# Fitting a minibinder to a CBS domain protein

An arginine juts from a helix of our target, a CBS domain protein from Limimaricola, right beside a patch of leucine, methionine and alanine. The starting design, a 66-residue minibinder, meets that arginine with an acidic loop and lays its first helix across the patch.

Target sequence: MKPLPRIAAIMTRDVVTATPGMDLLRAMHLLAFHGISGLPVVDADGRLVGMVSQRDCLKGALHAAYHAGPPGRVDEVMHAPVESLPADLDILTAIESFLANRYRRFPVLEEGRIVGIVSRGDVVRALAARESWVSS

Starting binder: HKRMTIEEAIELLEVVITIYQQQLANADEDDYDPEEEDGMTFEEYLEYLENSIEGHKKNLAKLQQQ

The predicted pose of the binder on its target:
Amino acid sequence: MKPLPRIAAIMTRDVVTATPGMDLLRAMHLLAFHGISGLPVVDADGRLVGMVSQRDCLKGALHAAYHAGPPGRVDEVMHAPVESLPADLDILTAIESFLANRYRRFPVLEEGRIVGIVSRGDVVRALAARESWVSS
Amino acid sequence: HKRMTIEEAIELLEVVITIYQQQLANADEDDYDPEEEDGMTFEEYLEYLENSIEGHKKNLAKLQQQ
């Protein structure tokens, strides 16, 4: 029986990120342009310091717009600390993390730095491919 | 502290509409979790997105008439 794939083998390596001081409107443009639901927030050294979702951005920005306030910054709406997965985690254990945390995606870290992002869909597709191999 | 300009508000509403439109286009019943969306059924969620898009388009039109 072959060993289970690790999330490093299935993750997206070309990660779009935000910075803490980034304008919320710019973060929303990144989300819209890339068609993604969330952005890891990294500092100047590339270390993960938070996570901001489409939903967080929408709530913060719309509240500001209707009350004629400033749109705000990413660090005002981001979540910290952020749960992440190590790159060498197997896909079955990754599913358990998705079930326990209800997150649609996790940043993937090596030594505190983002090396990828993995979605629930990435893991499901990898399991589907493996099941066809096992059943043969 | 700076108040949002009319042009910034227009830009904001445009991106908000785009995000809701993307959510509507990418909505997938098999991946839908009502607890993430305040207990709405999948059909109620789609209607919420459509109504939100329409409402923000009306507000955008008001700002563009300035």

All structures here are computed, and each edit's effect is inferred from a prediction rather than measured. Every trial begins from the best design so far.

## The binder's N-terminus

Problem: M4A shortens the binder's Met4, a loop residue resting against target Ala65 and Pro71. How much does that long side chain matter?

Solution: The edit is predicted to be tolerated, but without a gain it is not kept. Ala4 has no lasting contact, and binder Glu11 stops packing against target His29. Binder Leu13 picks up target Tyr66, which may compensate.

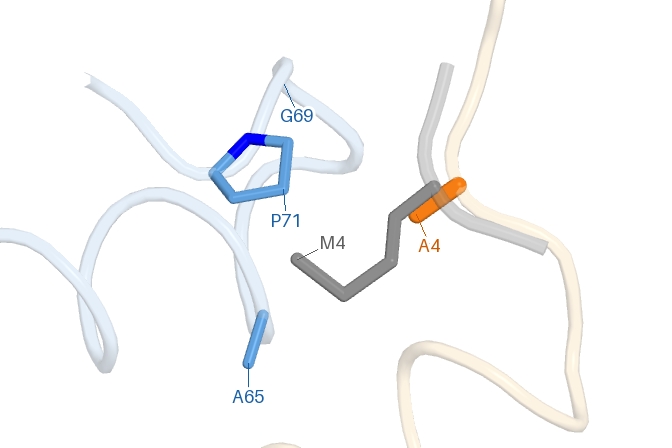
M4A beside target Ala65, Gly69 and Pro71, with the old side chain gray, the new one orange and target residues blue. Each close-up shows one of several predicted models, with close polar atoms joined by dashes; some don't hold up in repeat predictions, and the text doesn't count them.

Problem: The binder's His1 has no settled partner on the target. What does H1F do?

Solution: The modelled interaction stays about the same, so His1 remains. Phe1 lies against target Gly69 and Pro70, but contacts at a mobile chain end probably count for little.

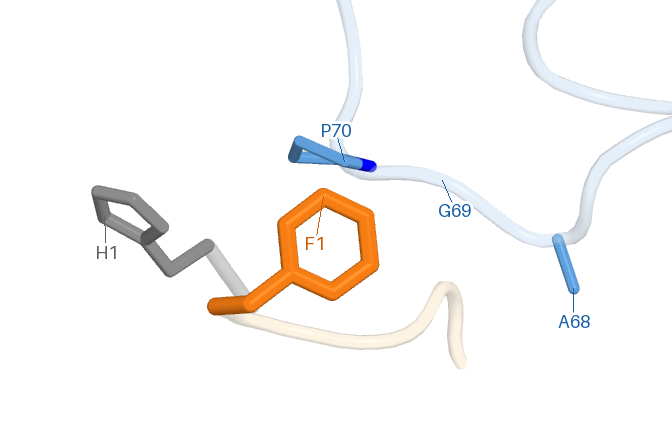
H1F near target Ala68, Gly69 and Pro70.

## The first helix and the hydrophobic patch

Problem: V16F replaces a first-helix valine that nestles against target Leu58 and Leu62. How does an aromatic ring fare here?

Solution: It is predicted to be severely damaging and is dropped. No reliable bound arrangement emerges, perhaps because a space that suits valine cannot hold a ring.

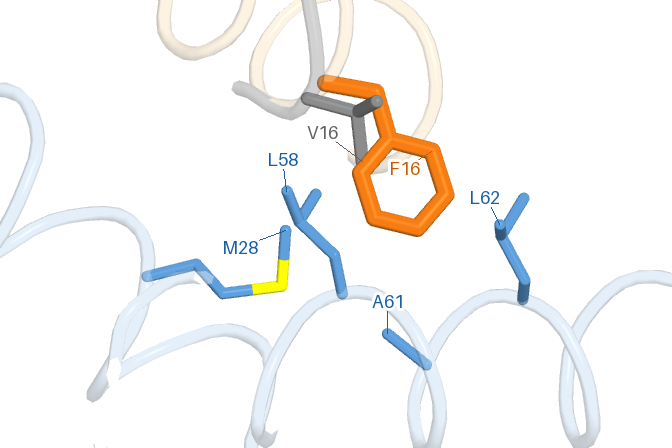
V16F among target Met28, Leu58, Ala61 and Leu62.

Problem: Glu8, early in the same binder helix, makes no persistent target contact. What follows from E8T?

Solution: This edit is predicted to improve binding and is carried forward. Thr8 grazes target Leu25 and Pro71, nonpolar neighbors that plausibly prefer a small, neutral side chain to a carboxylate. Meanwhile, binder His56 loses its hydrogen bond and packing with target Tyr66.

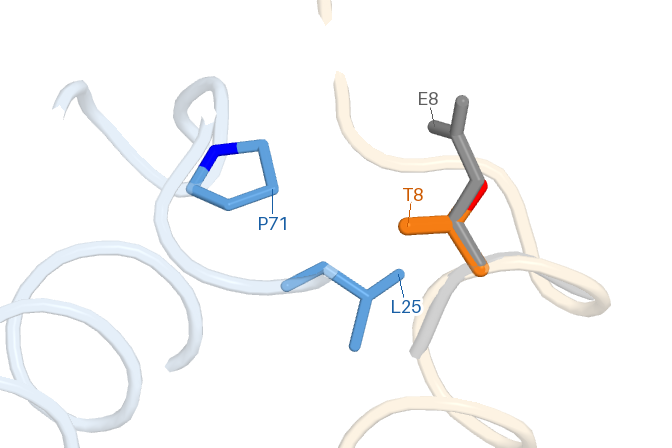
E8T with target Leu25 and Pro71.

Problem: T5S alters a binder loop residue with no regular partner, while L12M replaces a helix leucine touching target Leu25, Met28 and Ala61. What do they do together?

Solution: The modelled interaction gets stronger, and both edits stay. Ser5 remains unengaged, and Met12 retains target Leu25 and Ala61 but gives up Met28. These contacts do not explain the gain, and neither edit can claim it alone.

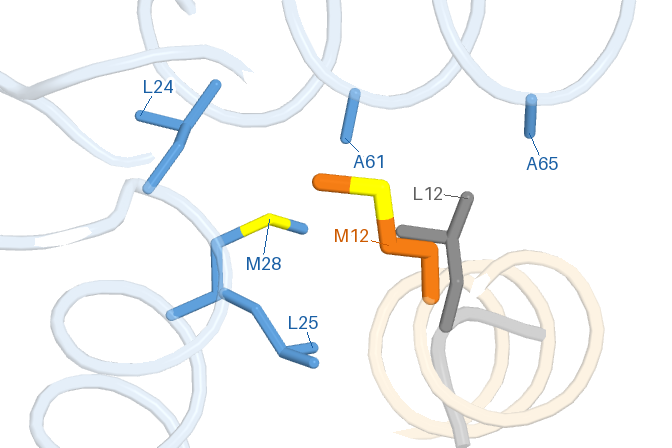
L12M near target Leu25, Met28, Ala61 and Ala65.

Problem: Binder Leu13 leans on target Ala65 and Tyr66, and binder Ile19 on target Met28, Gln54 and Leu58. What happens with L13V and I19Y?

Solution: The pair is expected to hurt badly and is discarded. The binder can no longer be placed with confidence. A bulky tyrosine crowding the patch is a reasonable suspect, though the two effects cannot be separated.

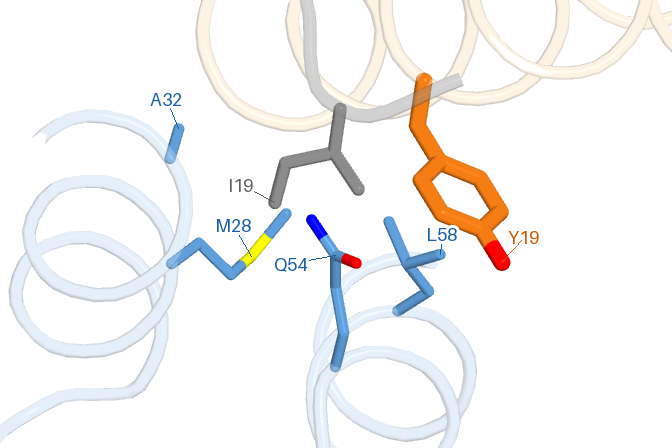
I19Y among target Met28, Ala32, Gln54 and Leu58.

Problem: L13T puts a small polar residue where the binder's leucine meets target Ala65 and Tyr66. How does the interface respond?

Solution: Threonine is predicted to be advantageous and joins the best design so far. Thr13 holds no stable target contact, and binder Glu36 stops packing against target Arg104, so the contacts offer no explanation. Possibly a smaller residue lets the helix settle more comfortably.

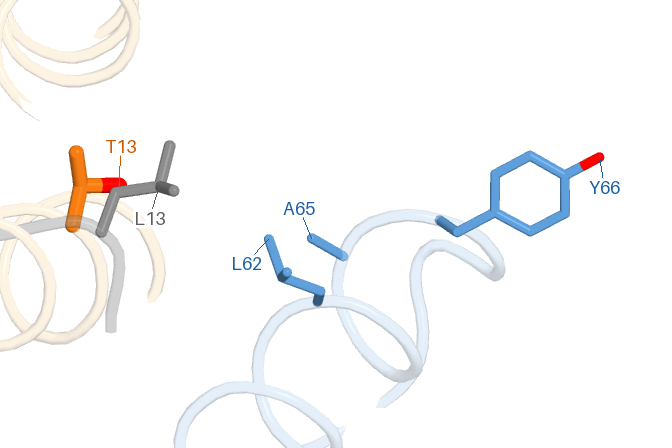
L13T beside target Leu62, Ala65 and Tyr66.

## Polar contacts along the helix and loop

Problem: The binder's Glu11 lies against target Leu25 and His29 and hydrogen-bonds to the histidine. What comes of making it nonpolar with E11I?

Solution: The edit is predicted to impair binding greatly, so Glu11 stays. The complex has no trustworthy geometry. Isoleucine cannot form that side-chain hydrogen bond, which likely helps position the helix.

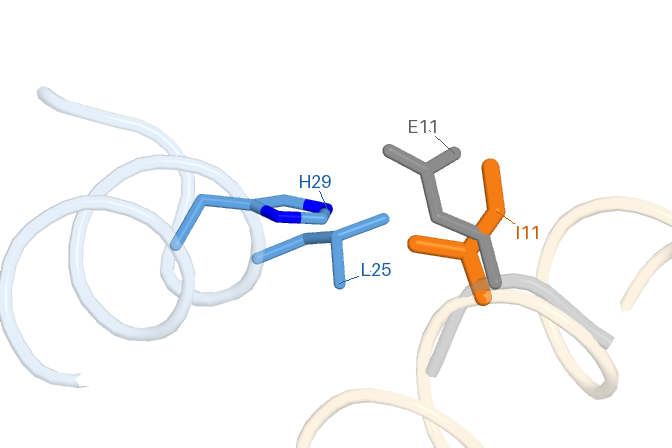
E11I laid onto the earlier design's pose, with target Leu25 and His29.

Problem: E11D shortens the binder's link to target His29, and Q23D changes its hydrogen-bond partner for target Gln54. D31Y replaces a loop aspartate that forms salt bridges with target Arg104 and Arg120, plus a backbone hydrogen bond to Arg104. What is the combined effect?

Solution: The modelled interaction gets far weaker, and none of the edits is kept. With no dependable structure to inspect, shorter reach on the helix and lost charge in the loop are both plausible causes.

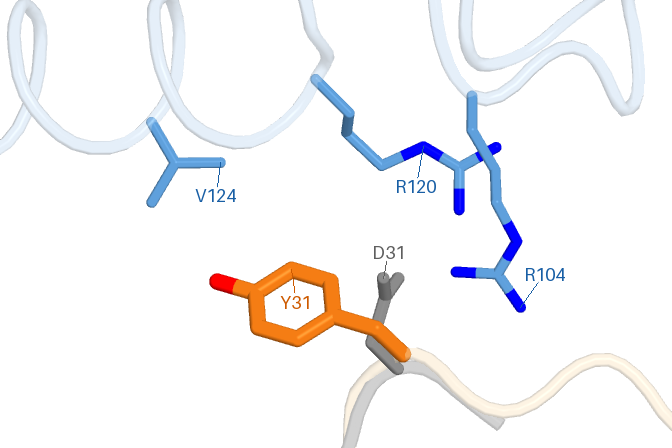
D31Y overlaid on the earlier design's pose, near target Arg104, Arg120 and Val124.

Problem: Q23Y changes only the binder glutamine that hydrogen-bonds to target Gln54. What does a different polar group do here?

Solution: Tyrosine is predicted to be very harmful and is rejected. The binder's placement becomes uncertain. Tyrosine can hydrogen-bond too, but its rigid ring probably cannot reproduce the fit of a slender, flexible glutamine.

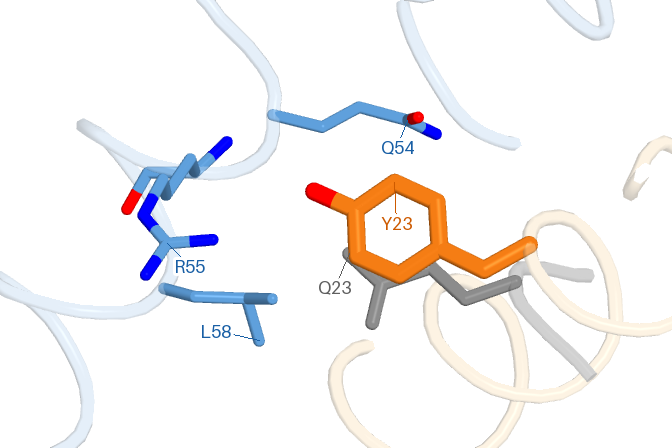
Q23Y with target Gln54, Arg55 and Leu58.

Problem: Binder Lys2 brushes target Ala68, Gly69 and Pro70, binder Glu11 engages target Leu25 and His29, and binder Glu35 pairs with target Arg102. How do K2V, E11G and E35R play out?

Solution: Together they are predicted to be highly damaging, and all are set aside. No convincing complex forms in the prediction. Glycine removes a hydrogen-bonding side chain and tends to loosen helices, while Arg35 could repel the target's arginine, so either might contribute.

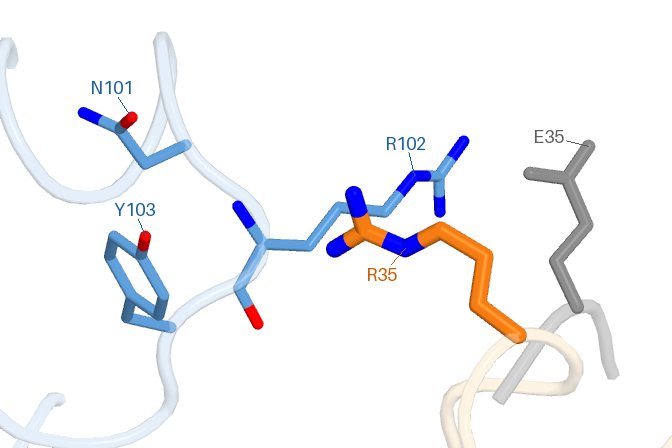
E35R placed on the earlier design's pose, beside target Asn101, Arg102 and Tyr103.

## The center of the patch and its surroundings

Problem: I19L reshapes the binder residue facing target Met28, Gln54 and Leu58. With it come H56N and K62R in the second helix, where His56 just reaches target Leu62 and Lys62 has no steady partner. What results?

Solution: The combination is expected to help, and all three edits are adopted. Leu19 keeps the old contacts and adds target Leu31 and Ala32, while neither Asn56 nor Arg62 engages the target consistently. Leucine branches farther from the backbone and may fill the patch better, although no trial isolates it.

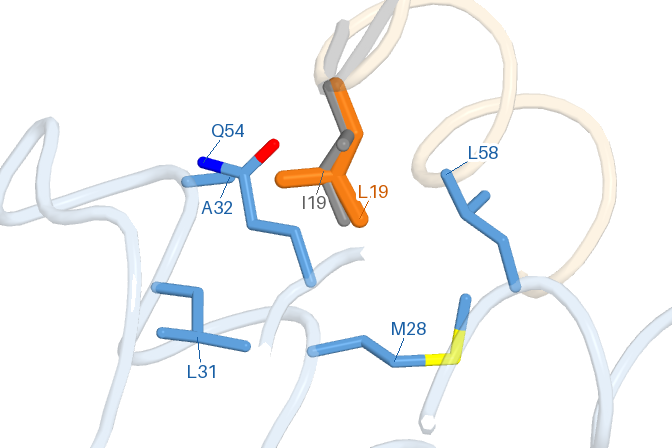
I19L among target Met28, Leu31, Ala32, Gln54 and Leu58.

Problem: Binder Met4 now touches target Ala64, Gly69 and Pro71, binder Val15 sits against target Met28 and His29, and binder Gln23 still bonds to target Gln54. What about M4Q, V15W and Q23Y?

Solution: This set is predicted to impair binding sharply and goes no further. It yields no well-defined binding mode. Q23Y could account for that, given its earlier trial, so we learn little about the other two.

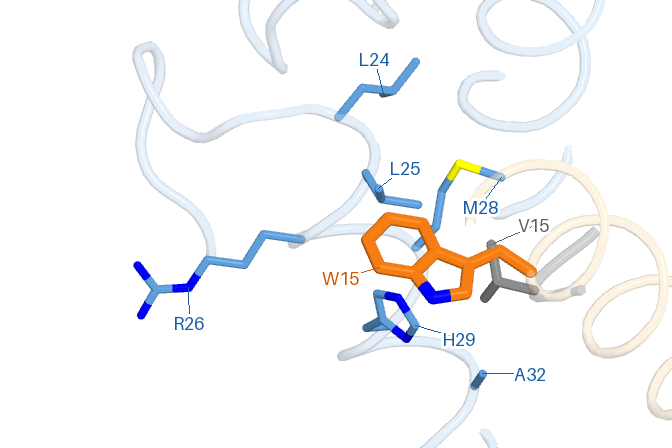
V15W superimposed on the earlier design's pose, near target Leu25, Met28, His29 and Ala32.

## The charged loops and the helix between them

Problem: The binder's Glu36 forms a salt bridge with target Arg104. What happens when E36N neutralizes it?

Solution: The edit is predicted to be harmless, though it is not retained. Asn36 only skims target Arg55, Arg102 and Arg104, and binder Thr8 slips off target Pro71. Neighboring acidic residues probably cover for the missing charge.

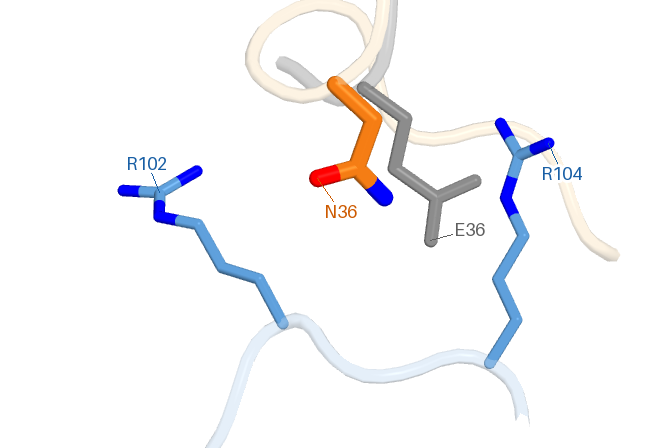
E36N with target Arg102 and Arg104.

Problem: K2E reverses the charge of binder Lys2, which lightly touches target Gly69 and Pro70. Does the sign matter?

Solution: Predicted binding is essentially unchanged, and Lys2 stays. Glu2 makes glancing contact with target Ala68, Gly69 and Pro70, an uncharged stretch that presumably has little preference.

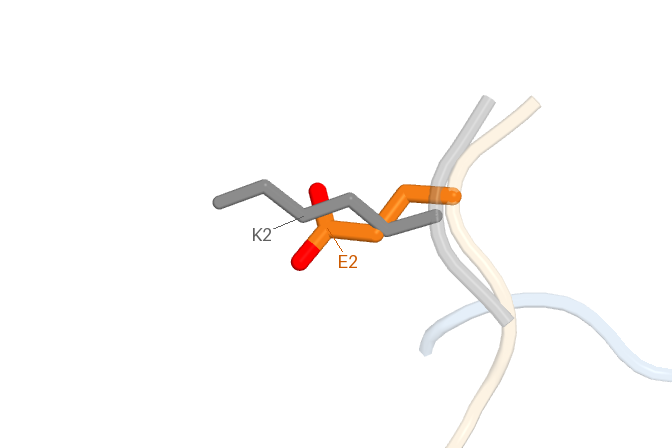
K2E, with no target residue close enough to be drawn.

Problem: Binder Met12 contacts target Leu25, Ala61 and Pro71, binder Leu19 spans target Met28, Leu31, Ala32, Gln54 and Leu58, and binder Glu37 pairs with target Arg55. What do M12F, L19M and E37D bring?

Solution: The modelled interaction gets much weaker, so the best design so far stands. Phe12 trades target Pro71 for Met28, Met19 loses target Ala32, and Asp37 keeps its salt bridge. Binder Gln22 gains a hydrogen bond to target Gln54, but binder Met4, Thr8 and Asp38 let go of target Gly69, Pro71 and Arg55, respectively. This suggests a shift in how the binder sits, with no single edit clearly responsible.

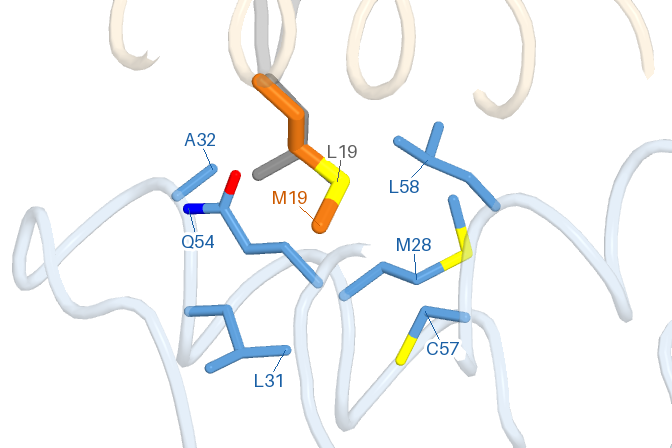
L19M among target Met28, Leu31, Ala32, Gln54 and Leu58.

## The whole interface

The overall best design carries T5S, E8T, L12M, L13T, I19L, H56N and K62R. It is predicted to bind far better than the start, with a confidently modelled interface.

Final binder: HKRMSIETAIEMTEVVITLYQQQLANADEDDYDPEEEDGMTFEEYLEYLENSIEGNKKNLARLQQQ

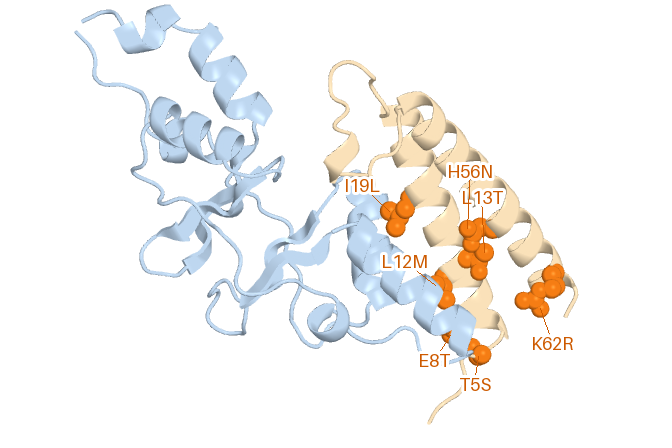
The final complex, with the target pale blue, the binder pale orange and side chains that differ from the start as orange spheres.

Against this target, the predictions favor a helix with a moderately sized nonpolar face. Binder Met12, Val15, Val16 and Leu19 cover the patch around target Leu25, Met28 and Leu58, with small, neutral threonines preferred at flanking positions 8 and 13. Aromatic rings on that face look risky, most clearly at position 16, since at 12, 15 and 19 they appear only alongside other edits.

The predictions also favor polar anchors at both ends of the face: binder Glu11 for target His29, and binder Gln23 for target Gln54. Avoid making the former nonpolar or the latter bulky. Beyond the helix, they favor an acidic loop, with binder Asp31, Asp33 and Glu35 through Asp38 facing target Arg55, Arg102 and Arg104. The charge at binder position 36 appears dispensable, but the loop as a whole is best kept negative.